Scientist: The target is a cystatin domain-containing protein from Paramecium.

Target sequence: MGGWAVVEVDQSHHQVLAVVHHGINQHLGSHHQTFKIIEVRHQVVAGTNYQFILETEDHKRIQVKVFEPLPHTNQPAHVTAAVYL

Starting binder: SRAEQLAILRKIKEPTINYLKNSKEPEAPELLKIFKEMMDYFLTSKSPYMARRYLQFMVKLYQNILAAQ

In silico complex, binder last:
């Protein structure tokens, strides 16, 4: 519960990345067009923290942290950190 | 489908509740409350989209519990 779980990638993860696409580029100061999921971990809190390892279209690796609020709030996920690896 | 979603809930409900009730982790009482709220929202929701999102959250919590064991 308090730890992170490495999980199988599914459509919900792609949906999160679609919501936060702009935020990733803002944090990196970049204009990447695509992010391929290499690994995803999640940690349930009052909401969900995600940690993604992504590969960009130009084959760079990045680590992105995202917070997704509880679903009933209807608030969008947002990027909390992004760095090149 | 709704039937598949209910089967998933039947699988995860008691293990999740029992773990959180017996946990000494400080966040467990709040997460137990949230899990029960998401279950009620799932069971009463008239929106298939929202019902799926409530169930997805419950599954994520169950997966974190499995990873902690």
């Amino acid at each position: 519960m308090g730890g992170w779980a490495v999980v199988e990638v599914d459509q919900s993860h792609h949906q999160v990345l679609a919501v936060v696409h702009h935020g990733i580029n803002q944090h990196l100061g970049s204009h990447h067009q695509t992010f391929k999921i290499i690994e995803v971990r999640h940690q349930v809190v009052a909401g969900t923290n995600y940690q993604f390892i992504l590969e960009t279209e130009d084959h760079k690796r990045i680590q992105v942290k995202v917070f997704e609020p509880l679903p009933h709030t209807n608030q969008p996920a947002h990027v909390t950190a992004a760095v090149y690896l | 489908s709704r039937a598949e979603q209910l089967a998933i809930l039947r699988k995860i409900k008691e293990p999740t509740i029992n773990y959180l009730k017996n946990s000494k982790e400080p966040e467990a009482p709040e997460l137990l409350k949230i899990f029960k709220e998401m279950m009620d929202y799932f069971l009463t929701s008239k929106s298939p989209y929202m019902a799926r999102r409530y169930l997805q959250f419950m599954v994520k919590l169950y997966q974190n519990i499995l990873a902690a064991q």

Colleague: Every structure and binding outcome here is predicted from modeled complexes, not measured.

Scientist: Good or bad for predicted binding: E25Q with Y54W?

Colleague: Very bad. In the starting binder, our reference, loop residue E25 rests against target M1, and Y54 in helix 3 against target P71 and H72. The variant has no reliable modeled placement. Tryptophan may be too bulky, but this design can't separate the swaps.

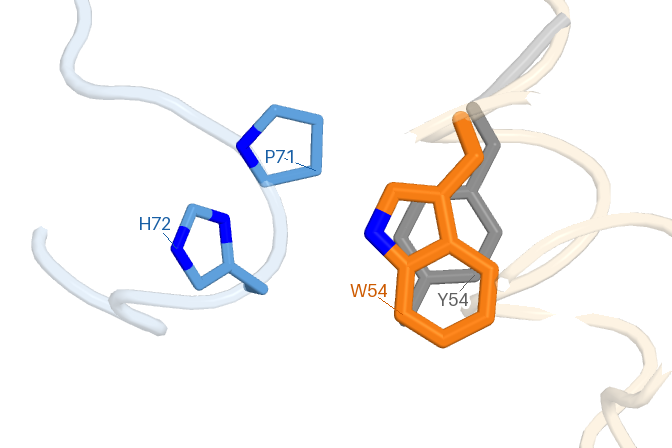
Y54W beside target P71 and H72, with the old side chain gray, the new one orange and target residues blue. Each close-up shows one of several predicted models, with close polar atoms joined by dashes; the description keeps to bonds found in a majority of the models.

Scientist: Is Q56R a predicted upgrade or downgrade?

Colleague: An upgrade. In helix 3, Q56 only grazes target S12, whereas arginine settles against it, probably thanks to its longer reach. This design becomes the reference.

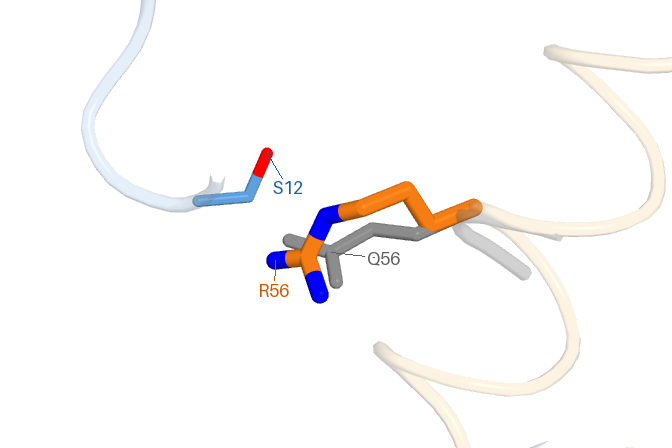
Q56R beside target S12.

Scientist: True or false: K60H strengthens predicted binding.

Colleague: False; it gets much weaker. From helix 3, K60 lies against target H42 and T48, makes a backbone hydrogen bond with H42, hydrogen-bonds to T48 and Y50, and forms a salt bridge with E68. Histidine keeps the H42 contacts and touches Y50, but loses the other bonds, plausibly because it is shorter and mostly uncharged. Binder R56 takes over the salt bridge, while F57 loses target P71.

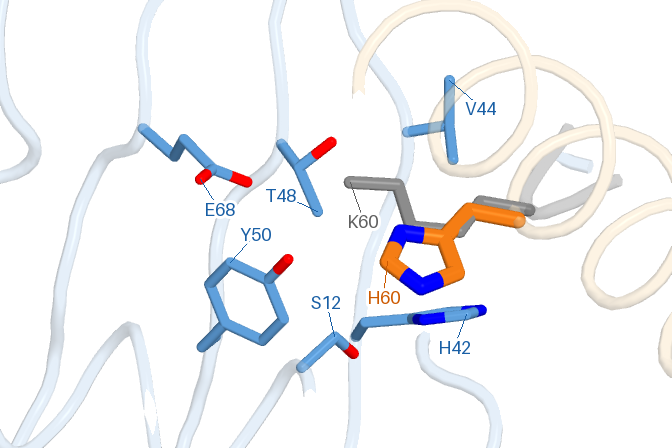
K60H with target S12, H42, V44, T48, Y50 and E68.

Scientist: Y54Q: keep or toss, going by the predictions?

Colleague: Toss; binding worsens sharply. Tyrosine's ring covers target P71 and H72, while glutamine merely brushes P71. Binder M38 also loses H72, and L61 loses target M1, despite a new hydrogen bond from Q63 to target H42. A flat ring likely suits the proline and histidine better than a flexible amide.

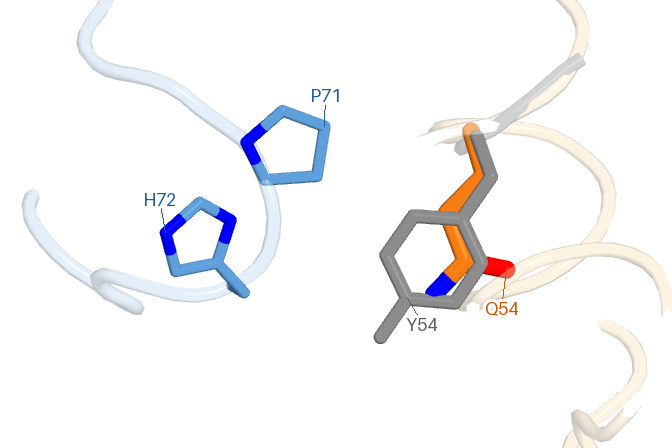
Y54Q beside target P71 and H72.

Scientist: What is the expected affinity change for Y41V?

Colleague: A large decrease. Y41, in helix 2, leans on target H72. Valine, apparently too short, makes no lasting contact with the target, and binder K60 loses its backbone hydrogen bond with target H42.

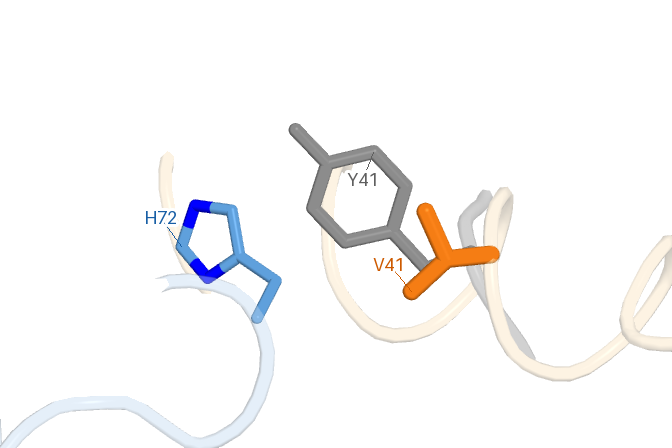
Y41V beside target H72.

Scientist: Rate M38Q with M39R as a change to predicted binding.

Colleague: Beneficial, most likely. Both sit in helix 2. M38 touches target P71 and H72; glutamine stays on P71 and hydrogen-bonds to H72. Position 39 has no stable target contact before or after, and binder L61 loses target M1. The hydrogen bond is a plausible cause, but neither swap appears alone. Both join the reference.

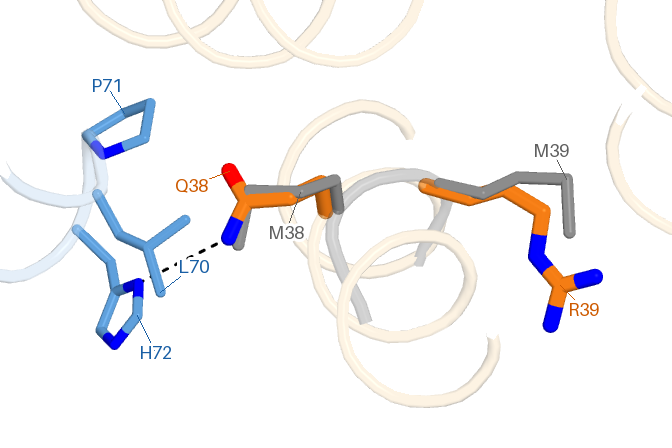
M38Q and M39R with target L70, P71 and H72.

Scientist: Is E25D good or bad for modeled binding?

Colleague: Neither. The shorter aspartate still reaches target M1, and binder N64 gains contact with target Q43. The loop seems to tolerate either length. The reference keeps E25.

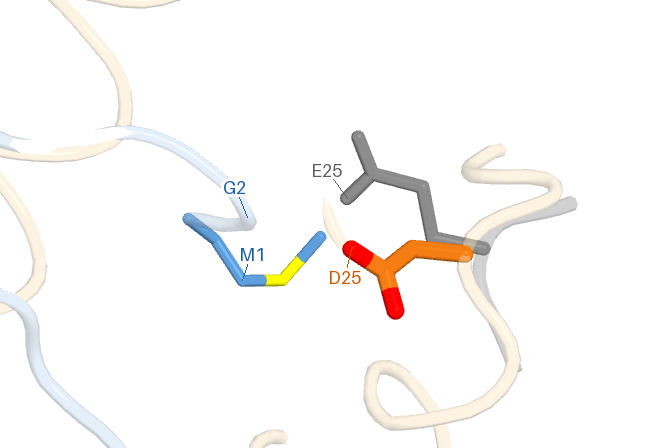
E25D beside target M1 and G2.

Scientist: Upgrade or downgrade in the models: Y19M?

Colleague: A steep downgrade. Y19, in helix 1, presses against target M1, and methionine doesn't hold that contact. Binder Q38 loses target P71; around target H42, Q63 loses contact and K60 its backbone hydrogen bond, though N64 moves in. Perhaps the rigid ring helps seat the whole binder.

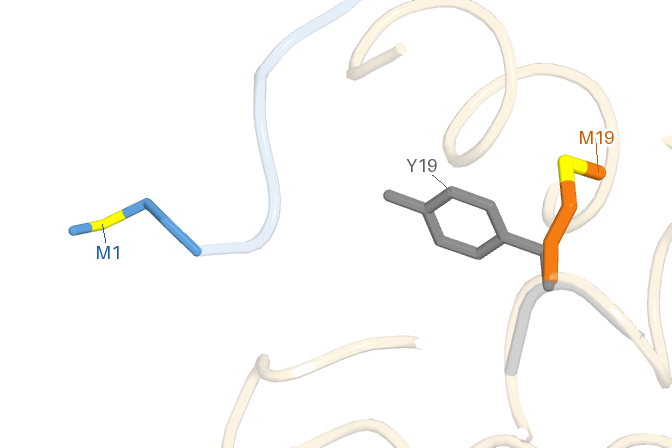
Y19M beside target M1.

Scientist: True or false: A67L improves expected binding.

Colleague: False; it gets weaker. Near the end of helix 3, alanine and leucine both touch target A5, and the variant adds a hydrogen bond from binder N64 to target H42. These contacts don't explain the drop, though leucine might crowd the spot.

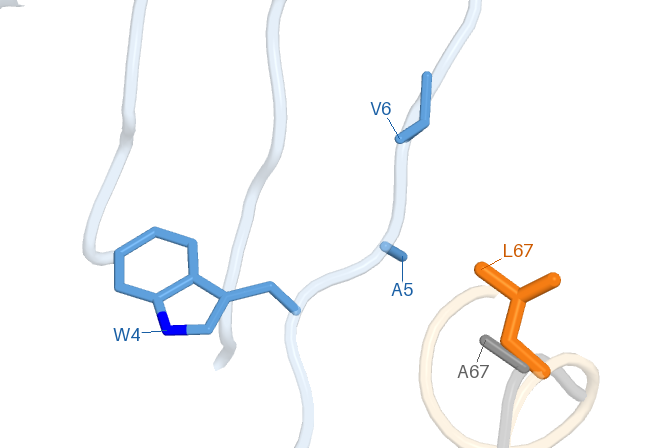
A67L beside target W4, A5 and V6.

Scientist: Keep or toss K60V, for predicted binding?

Colleague: Toss; it is far worse, with no trustworthy bound arrangement. A short, nonpolar valine can't supply lysine's hydrogen bonds to target T48 and Y50 or its salt bridge with E68, which may be why.

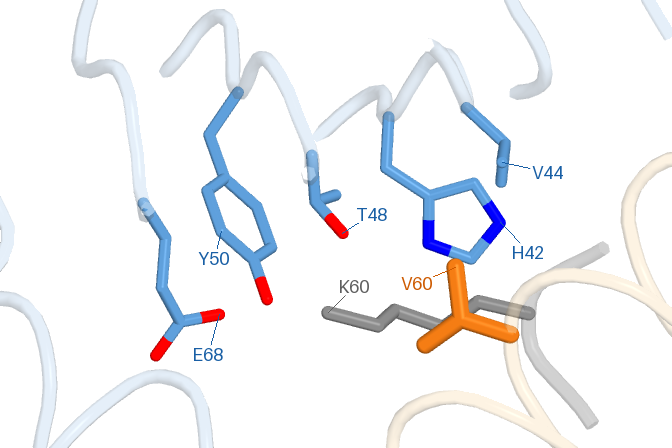
K60V with target H42, V44, T48, Y50 and E68.

Scientist: What affinity change is expected for Q38R?

Colleague: A large decrease. Q38 touches target P71 and hydrogen-bonds to H72, but with arginine the complex is too uncertain to read contacts from. A longer, positively charged side chain may fit poorly where methionine and glutamine both fit.

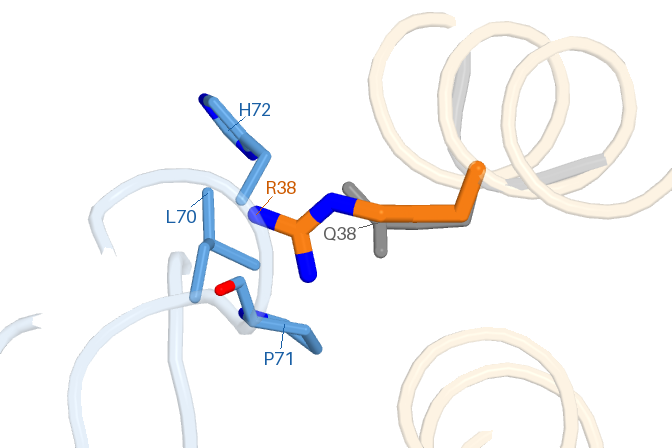
Q38R, laid onto the earlier design's pose, with target L70, P71 and H72.

Scientist: How do the predictions rate L31V?

Colleague: Very harmful, most likely. From helix 2, leucine spans target M1 and V45; valine reaches only M1. Binder Y19, Q38 and A67 also lose target M1, P71 and A5, respectively, although N64 gains a hydrogen bond to target H42. Leucine's length seems needed to fill this hydrophobic patch.

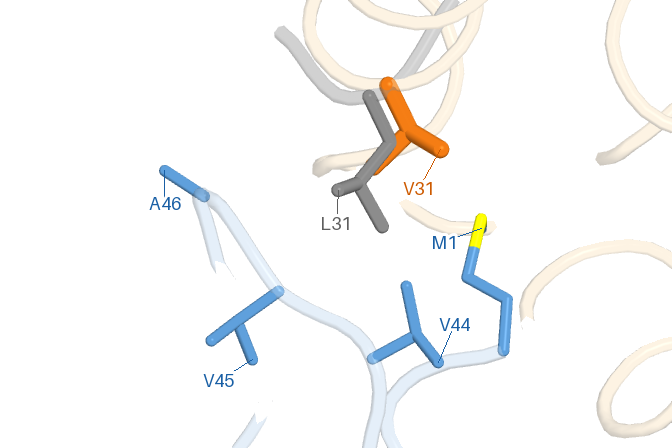
L31V with target M1, V44, V45 and A46.

Scientist: E25Q alone: good or bad for predicted binding?

Colleague: Neither, so the reference stands. Glutamine rests on target M1 as glutamate does, suggesting the charge is dispensable. That points to Y54W as the trouble in the first design, though the reference has changed since.

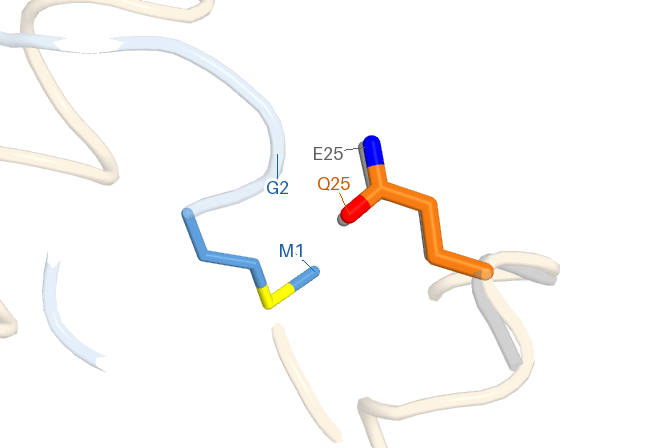
E25Q beside target M1 and G2.

Scientist: Is I34Y an upgrade or a downgrade in computed binding?

Colleague: A sideways move. In helix 2, tyrosine covers target A46 and L70 just as isoleucine does. Binder L31 gains target V44, while N64 stops nestling against it and L20 loses target M1. There seems to be room for a ring but no net reward, and I34 stays.

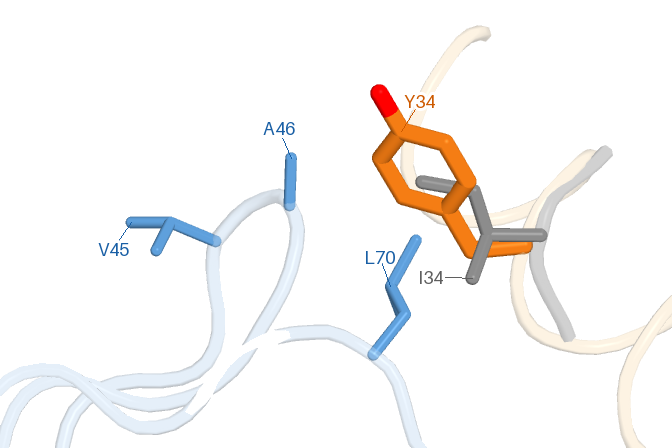
I34Y with target V45, A46 and L70.

Scientist: True or false: F57Y strengthens modeled binding.

Colleague: True, it improves. In helix 3, F57 nests among target V44, G47, L70 and P71. Tyrosine keeps all that and adds a hydrogen bond to the backbone of target V45, while binder E25 gains one to the backbone of target M1. The hydroxyl likely satisfies a polar backbone group without disturbing the ring's fit. This is the new reference.

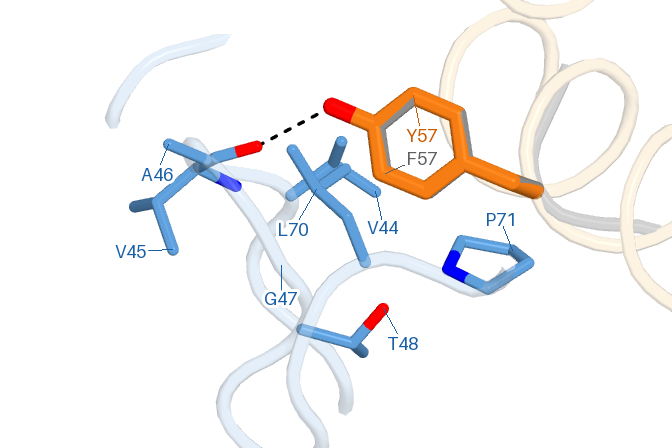
F57Y with target V44, V45, A46, G47, T48, L70 and P71.

Scientist: K60E: keep or toss, on predicted binding?

Colleague: Toss; binding worsens. Glutamate retains the hydrogen bonds with target H42, T48 and Y50, but no longer lies against T48 and can't pair with the like-charged E68. Binder R56 picks up that salt bridge, and E25 loses its hydrogen bond to target M1. Keeping the T48 and Y50 bonds may explain why the loss is milder than with histidine or valine.

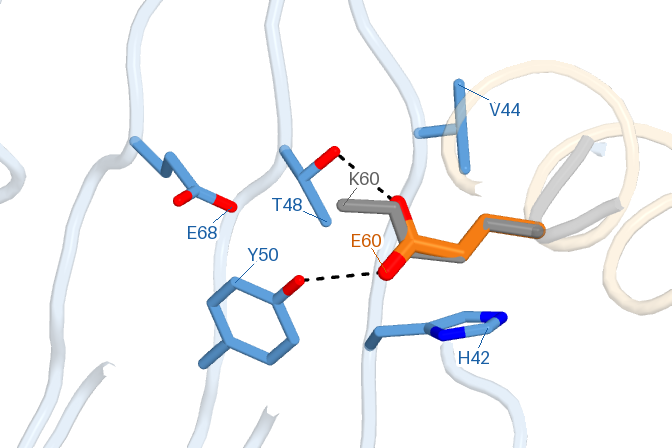
K60E with target H42, V44, T48, Y50 and E68.

Scientist: Which design is best overall?

Colleague: The one carrying M38Q, M39R, Q56R and F57Y. It is predicted to bind far better than the start, with a confidently modeled interface, although Q38's hydrogen bond to target H72 is absent from that model.

Final binder: SRAEQLAILRKIKEPTINYLKNSKEPEAPELLKIFKEQRDYFLTSKSPYMARRYLRYMVKLYQNILAAQ

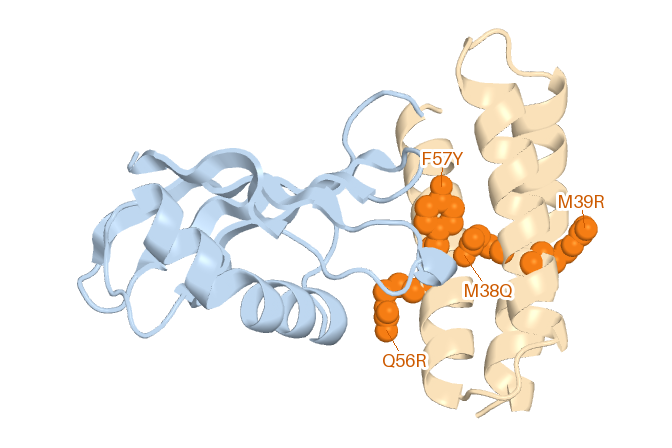
The whole final complex, with the target pale blue, the binder pale orange and side chains that differ from the start as orange spheres.

Scientist: So what does this target want from a binder?

Colleague: The predictions favor lysine at binder position 60, long and positive enough to engage target T48, Y50 and E68. They favor tyrosine at 57, filling a hydrophobic patch while bonding to target V45's backbone, and arginine at 56, reaching target S12.

Around target P71 and H72, they favor tyrosines at binder positions 41 and 54, and glutamine at 38, a swap seen only alongside M39R. Target M1 is best covered by binder Y19 and L31, with the leucine also reaching target V45. Position 25 tolerates glutamate, aspartate or glutamine, and 34 takes isoleucine or tyrosine.

The models argue against replacing K60, trading the rings at 19, 41 or 54 for smaller side chains, or shortening L31. They also disfavor extra bulk in the form of arginine at 38, leucine at 67 and, probably, tryptophan at 54.